Biochemist: What surface does this nanobody cover?

Structural biologist: A helical face of the EARLY FLOWERING 4 domain-containing protein from Chloropicon, where leucines lie among polar and charged side chains. Every structure and outcome we discuss is computed rather than measured.

Biochemist: Residues are numbered sequentially along each chain, and all substitutions are in the binder.

Target: MAMNVGAVNTLHVPAVQFQHLNQDVRMQSLLQSVKTKELREPLEAVQSILLQNRNLAYEIVLNQHMPTVESLTHSNLLIKHFDGNLKQIVEIYKKLGVEVERFLPRA

Starting nanobody: EVQLVESGGGLVQAGDSLRLSCTASGRTSSILAIAWFRQAPGKEREFVSVILTRGGPTDYADSVRGRFSISADSAKNTVYLQMNSLKPEDTAVYYCAVAVLLRHGHVWRAENYDHWGQGTQVTVSS

Computed backbone of the complex, before any changes:
Amino acid sequence: MAMNVGAVNTLHVPAVQFQHLNQDVRMQSLLQSVKTKELREPLEAVQSILLQNRNLAYEIVLNQHMPTVESLTHSNLLIKHFDGNLKQIVEIYKKLGVEVERFLPRA
Amino acid sequence: EVQLVESGGGLVQAGDSLRLSCTASGRTSSILAIAWFRQAPGKEREFVSVILTRGGPTDYADSVRGRFSISADSAKNTVYLQMNSLKPEDTAVYYCAVAVLLRHGHVWRAENYDHWGQGTQVTVSS
């Protein structure tokens, strides 16, 4: 019995594809304008992680359309990595906030 | 480009342990997965173990689960394969490989891996 593994989809495949492409272009433009190393390097890391999560999301959806023990096991591995990547993005933005405060003038 | 250098292979007795190392250099920031594959004479290359980047999850082939352990040292861009309780059937050339993107299904499929090391020989005598 299929327990809705292929029926529930939090990401609509065509919409995910279009949104991922648009966000990549905006991120690349931001990185080209940032010249301070302390700001540029964290943003490049975020871009890399976001691109990786786009690939993971696409593969997760594909594995759930053809549910087998193998494909669901693989999907679980990818979901764990996707989640870990989101947590890393949060940590990068926390550190970036600290760096931005170092460049703020004193009141 | 990513460049991979394996080390740690050798000749050991059944029951012994070895630790393989794989050091990555170049454009490592885009790496999704680092995996070990092995190829015995006359056989197809087979998946051994994988670790997803940035402290991500690991997985193992059933034939090595419980005996082999994969780990990473991010500061050194190095992945280790600890091989315990070695058997003669573990004899093979061990390859380190890197995937940037999954295009061919599961992470354990060799077709997803774009960069490969030259391999290190592991020989387990009975």
């Amino acid at each position: 019995m299929a327990m809705n593994v292929g029926a529930v989809n939090t990401l609509h495949v065509p919409a995910v594809q279009f949104q991922h492409l648009n966000q990549d272009v905006r991120m690349q433009s931001l990185l080209q304008s940032v010249k301070t190393k302390e700001l540029r390097e964290p943003l490049e890391a975020v871009q890399s992680i976001l691109l990786q999560n786009r690939n993971l999301a696409y593969e997760i959806v594909l594995n759930q359309h053809m549910p087998t023990v193998e494909s669901l096991t693989h999907s679980n591995l990818l979901i764990k990595h996707f989640d870990g990547n989101l947590k890393q993005i949060v940590e990068i933005y926390k550190k970036l906030g600290v760096e931005v405060e170092r460049f703020l003038p004193r009141a | 480009e990513v460049q991979l250098v394996e080390s740690g292979g050798g000749l050991v007795q059944a029951g012994d342990s070895l630790r393989l190392s794989c050091t990555a250099s170049g454009r490592t920031s885009s790496i999704l997965a680092i995996a070990w594959f092995r190829q015995a004479p006359g056989k197809e290359r087979e998946f051994v173990s994988v670790i997803l980047t940035r402290g991500g999850p690991t997985d193992y082939a059933d034939s090595v689960r419980g005996r082999f352990s994969i780990s990473a040292d991010s500061a050194k861009n190095t992945v280790y394969l600890q091989m315990n309780s070695l058997k003669p059937e573990d004899t093979a050339v061990y390859y380190c490989a890197v995937a940037v993107l999954l295009r061919h299904g599961h992470v354990w499929r060799a077709e997803n891996y774009d960069h490969w090391g030259q391999g290190t020989q592991v020989t387990v005598s009975s």

Take L102Y with W108F, both in CDR3. Leu102 meets the target's Asn55, Glu59 and Leu78, and Trp108 its Glu70 and His74. Is predicted binding up, down or flat?

Structural biologist: Far down. No reliable pose emerges, so contacts cannot tell us which substitution is responsible.

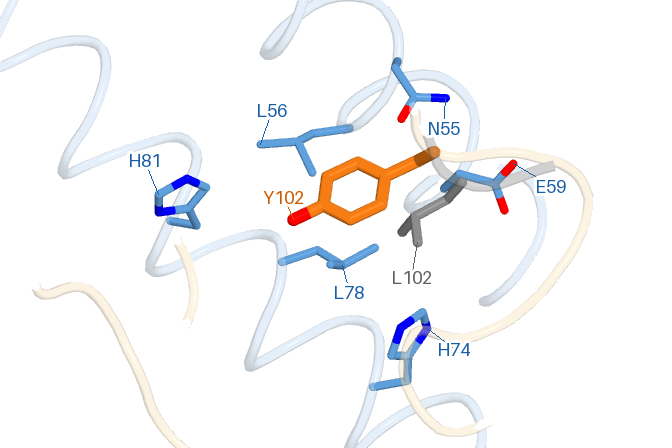
L102Y overlaid on the earlier pose near target Asn55, Glu59 and Leu78, with the old side chain gray, the new orange and target residues blue. The close-ups each come from a single predicted structure, whose polar contacts are dashed; the text counts only contacts that most of the models share.

Biochemist: Leu32 in CDR1 touches the target's Gln52 and Leu56, while Arg54 in CDR2 hydrogen-bonds to its Gln52, Asn85 and Gln88. Does L32N with R54M weaken the modelled interaction?

Structural biologist: Yes, severely, leaving the placement uncertain. Asparagine gives up hydrophobic surface and methionine cannot make arginine's hydrogen bonds; either could matter.

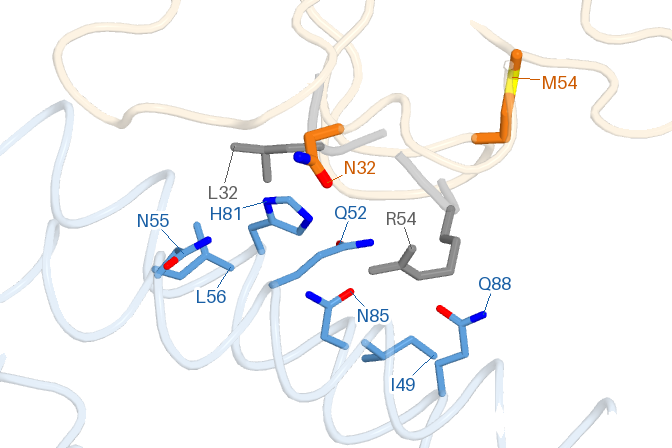
L32N and R54M near target Gln52, Leu56, Asn85 and Gln88.

Biochemist: Could T53R with R54Y give a tighter predicted hold? Thr53, beside that arginine, only grazes the target's Gln52 and His81.

Structural biologist: No, a much looser one, with no dependable pose. Perhaps an arginine one position along cannot replace the original's bonds.

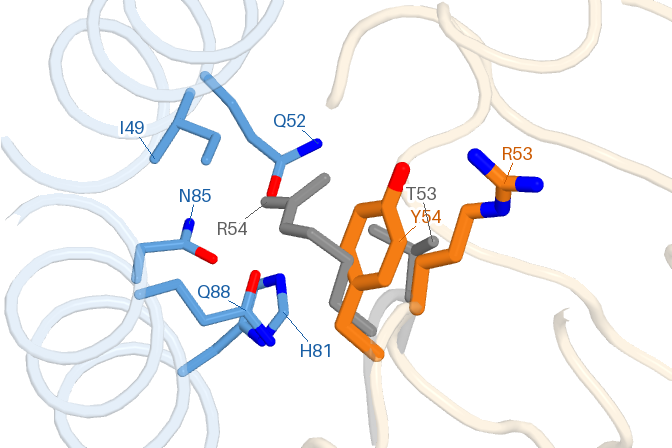
T53R and R54Y overlaid on the earlier pose near target Gln52, Asn85 and Gln88.

Biochemist: Ile31's backbone hydrogen-bonds to the target's Gln52, which Leu32 also touches. What consequence does I31L with L32K have?

Structural biologist: Predicted binding becomes far weaker, and the binder has no settled position. A charge beside the target's Leu56 may be costly.

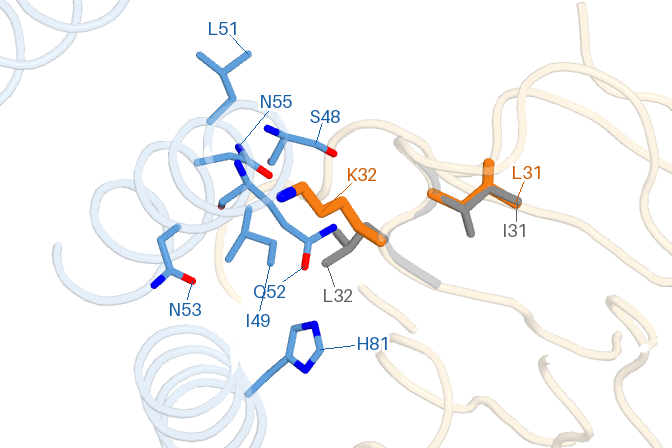
I31L and L32K overlaid on the earlier pose near target Gln52 and Asn55.

Biochemist: Does L32V with L101N improve recognition? Leu32 rests on the target's Gln52 and Leu56, and Leu101 in CDR3 on its Asn55.

Structural biologist: No, predicted recognition worsens greatly, again without a credible pose. Both substitutions remove hydrophobic surface, a possible cause. The starting design remains the incumbent.

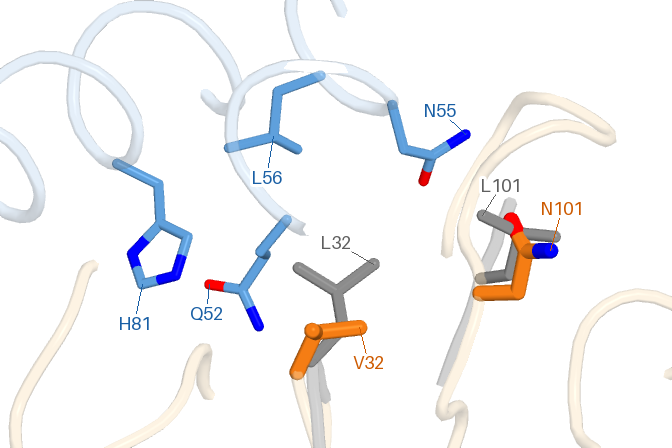
L32V and L101N overlaid on the earlier pose near target Gln52, Asn55 and Leu56.

Biochemist: Now L32F at that same site, with P57A in CDR2, where proline contacts the target's Leu77 and His81. Up, down or flat?

Structural biologist: Up, in the prediction, and this mutant becomes the incumbent. Phe32 reaches the target's His81, and Ala57 its Leu77 and Lys80. The binder's Arg54 gains contacts with target His81 and Gly84, while hydrogen bonds to Gln52 and the binder's Leu101 contact disappear. The interface seems to resettle around His81, though neither substitution can take sole credit.

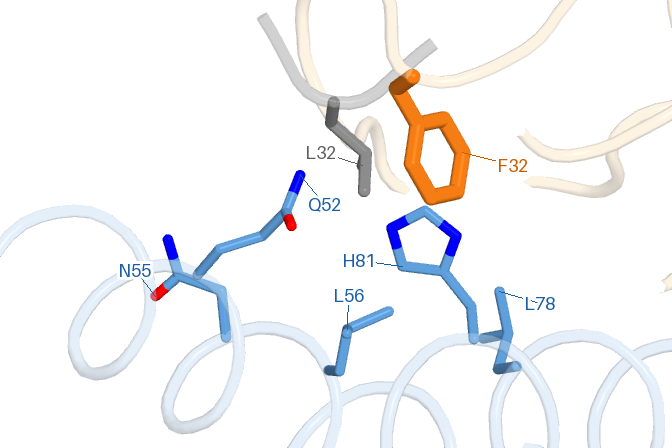
L32F near target Gln52, Leu56, Leu78 and His81.

Biochemist: In this incumbent, Thr53 brushes the target's His81, and Trp108 lies against its Glu70, Thr73 and His74. Does T53S with W108F weaken the interaction?

Structural biologist: No, the modelled interaction tightens, and both substitutions carry forward. Ser53 still only brushes His81. Phe108 keeps those partners and adds target Leu77, while the binder's Arg109 gains a salt bridge to Glu70. The smaller ring may seat better, although the serine could contribute.

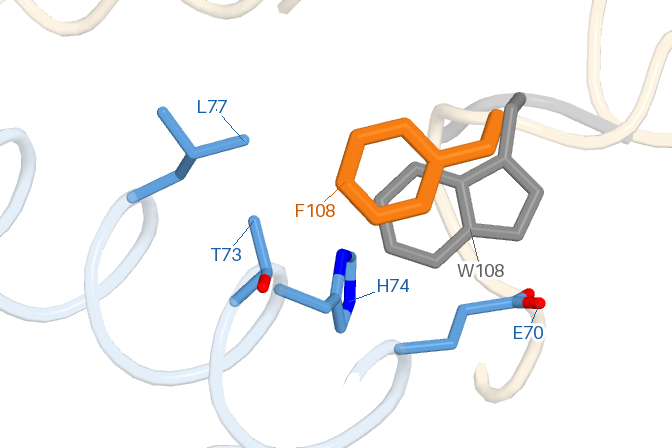
W108F near target Glu70, Thr73, His74 and Leu77.

Biochemist: Could S29Y with H106R tighten the hold? Ser29 in CDR1 has no steady partner; His106 in CDR3 hydrogen-bonds to the target's Asn63 and Glu70 and touches Ser71 and His74.

Structural biologist: No, the predicted hold is far looser. With no trustworthy pose, contacts offer no explanation.

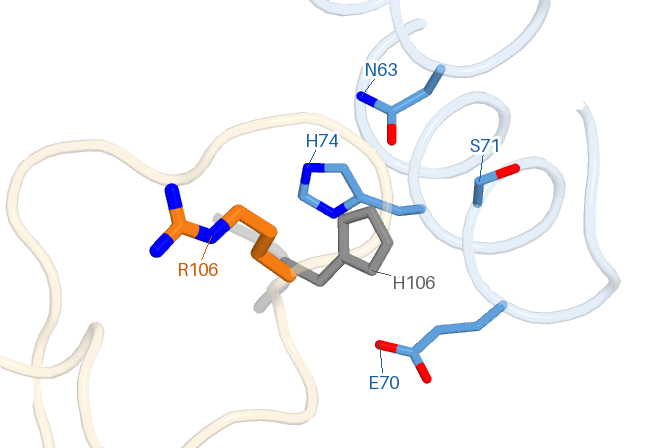
H106R overlaid on the earlier pose near target Asn63, Glu70, Ser71 and His74.

Biochemist: What follows from pairing H106R with L102Y instead? Leu102 now nestles among the target's Asn55, Leu56, Glu59 and Leu78.

Structural biologist: Computed binding becomes weaker. Tyr102 hydrogen-bonds to target Glu59 and Arg106 forms a salt bridge with Glu70. But Tyr102 loses Asn55, the binder's His104 stops resting on Glu59, and its Val107 loses a backbone bond to target His74. Extra bulk may displace the loop.

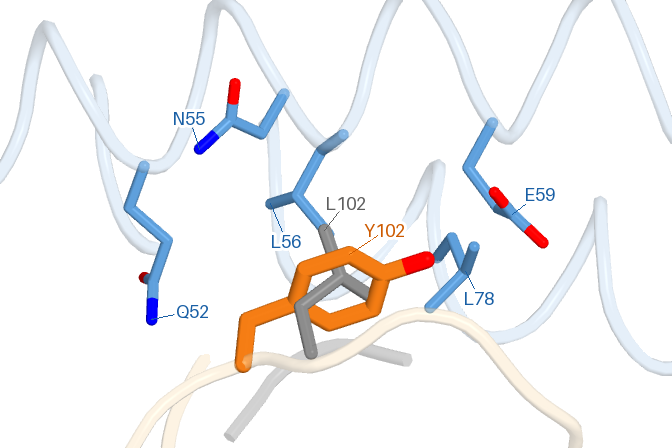
L102Y near target Asn55, Leu56, Glu59 and Leu78.

Biochemist: Does S29Y with L102Y, changing the free serine and that nestled leucine, improve recognition?

Structural biologist: No, predicted recognition worsens sharply, with no convincing pose. Both mutants containing Tyr29 behave this way, which casts suspicion on it without isolating it.

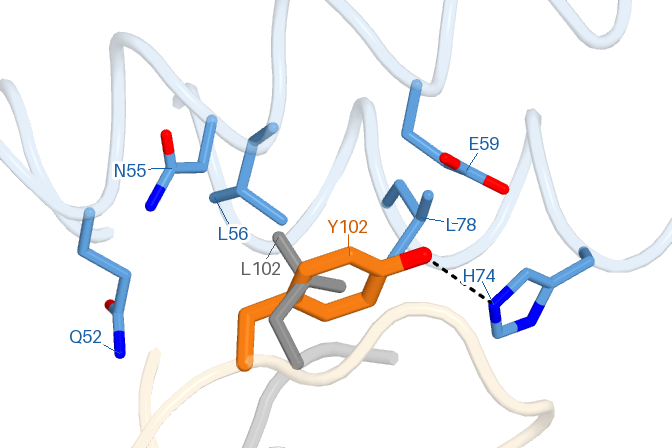
L102Y near target Asn55, Leu56, Glu59 and Leu78.

Biochemist: Next, H106R at the target's Asn63 and Glu70, with N112Q at a CDR3 position lacking steady contacts. Up, down or flat?

Structural biologist: Flat, as modelled, so the incumbent stays. Arg106 keeps the bond to Asn63 and pairs with Glu70, the binder's Gly105 gains a backbone bond to target His74, and Gln112 remains free. Arginine seems tolerated, which points toward the tyrosines in the earlier H106R mutants.

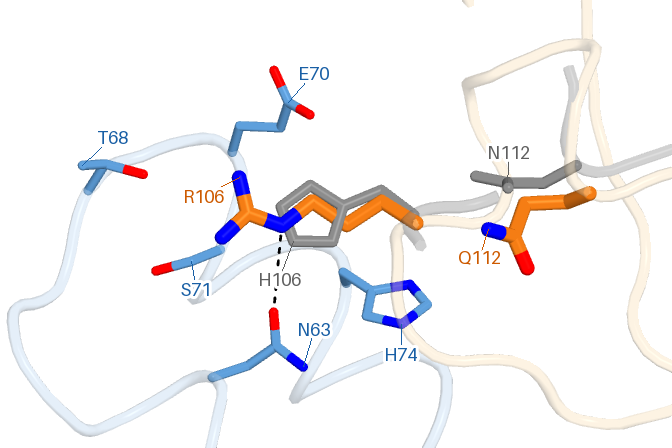
H106R and N112Q near target Asn63, Glu70, Ser71 and His74.

Biochemist: Arg54 hydrogen-bonds to the target's His81 and Asn85 and touches Gly84 and Gln88. Gly105 in CDR3 skims its His74. Does R54W with G105M weaken the interaction?

Structural biologist: Yes, the predicted interaction weakens greatly. Met105 makes a backbone bond to His74, but Trp54 finds no steady partner. The binder's Phe32 loses target His81, and its His104 loses Glu59. New bonds from the binder's Ser53 and Ala57 apparently cannot replace the arginine's network.

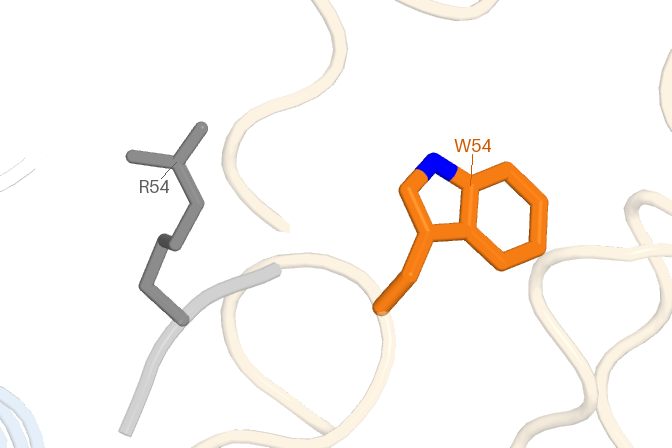
R54W with the old binder overlaid on the new pose, and no target residue close enough to draw.

Biochemist: Could L102I with R109F tighten the hold? Leu102 contacts the target's Asn55, Leu56, Glu59 and Leu78, and Arg109 pairs with its Glu70.

Structural biologist: No, a far looser hold is predicted. Ile102 gains target Gln52 but loses Asn55 and Leu78, while Phe109 touches Glu70 without balancing its charge. Altered branching, the missing salt bridge or both could be responsible.

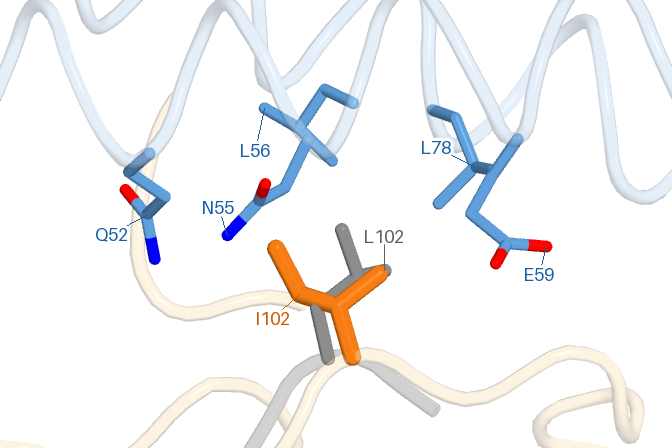
L102I near target Gln52, Leu56, Glu59 and Leu78.

Biochemist: What consequence does R27G with F32W have? Arg27 in CDR1 makes no lasting contact; Phe32 now touches the target's Leu56, Leu78 and His81.

Structural biologist: Essentially none; predicted binding is unchanged, and the incumbent stays. Gly27 is also free, and Trp32 keeps only Leu78. Those lost contacts don't explain the even result, but either large ring seems acceptable.

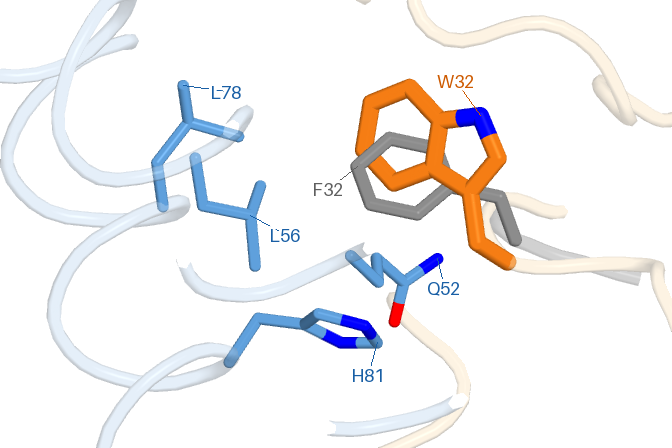
F32W near target Leu56, Leu78 and His81.

Biochemist: Does L52M with F108G improve recognition? Leu52 in CDR2 covers the target's Leu77 and His81, and Phe108 its Glu70, Thr73, His74 and Leu77.

Structural biologist: No, modelled recognition is far worse. Met52 keeps both partners, but Gly108 keeps none. The binder's Arg109 salt bridge and His106 bond to target Asn63 also vanish, suggesting that the ring supports its neighbours.

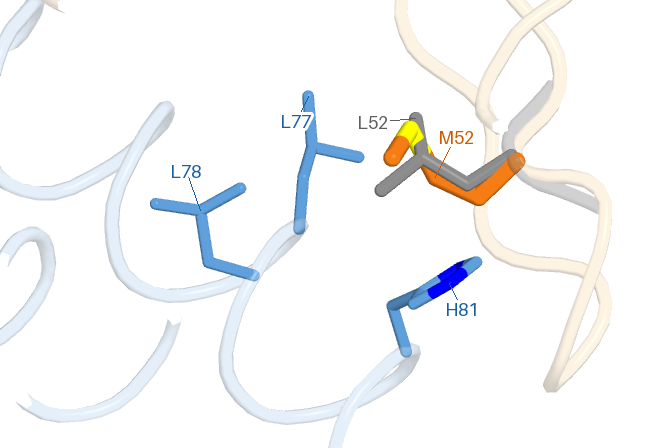
L52M near target Leu77, Leu78 and His81.

Biochemist: Consider S29R with V107L. Ser29 is free, while Val107 touches the target's His74 and bonds to it through the backbone. Up, down or flat?

Structural biologist: Down, by prediction. Leu107 preserves both interactions and Arg29 finds no steady partner, so the contacts leave this unexplained.

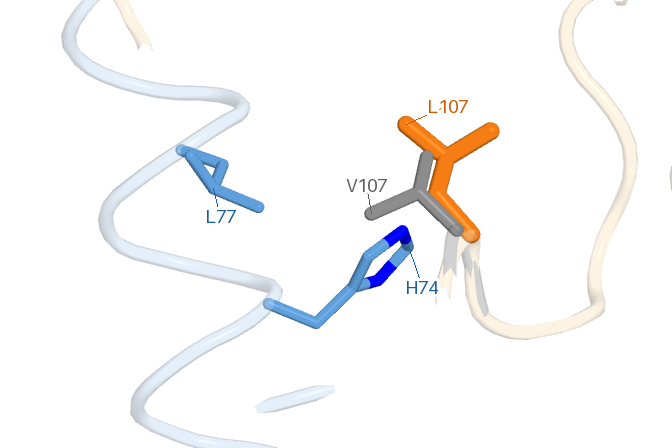
V107L near target His74 and Leu77.

Biochemist: Which design comes out best overall?

Structural biologist: The incumbent carrying L32F, T53S, P57A and W108F. Its interface is confidently modelled, and its predicted binding is far better than the starting design's.

Final nanobody: EVQLVESGGGLVQAGDSLRLSCTASGRTSSIFAIAWFRQAPGKEREFVSVILSRGGATDYADSVRGRFSISADSAKNTVYLQMNSLKPEDTAVYYCAVAVLLRHGHVFRAENYDHWGQGTQVTVSS

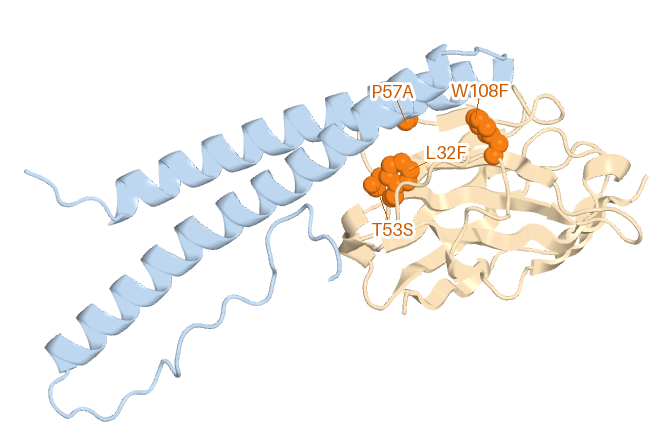
The final complex, target pale blue and binder pale orange, with side chains that differ from the start as orange spheres.

Biochemist: So what does this target want from a binder?

Structural biologist: The predictions favor hydrophobic cover for its leucines, bordered by polar partners. On the binder, that means a large aromatic at 32 near target Leu78, leucine at 102 against Leu56 and Leu78, and phenylalanine at 108 against His74 and Leu77. The binder's Leu52 and Ala57 also cover Leu77.

Around these, they favor the binder's Arg54 bonding to target His81 and Asn85, its His104 meeting Glu59, histidine or arginine at 106 for Asn63 and Glu70, its Val107 against His74, and its Arg109 pairing with Glu70.

They disfavor replacing Arg54, Leu102 or Arg109, small or polar side chains at 32, glycine at 108, and bulk at 29. Every mutant carries two substitutions, so these individual preferences remain inferences.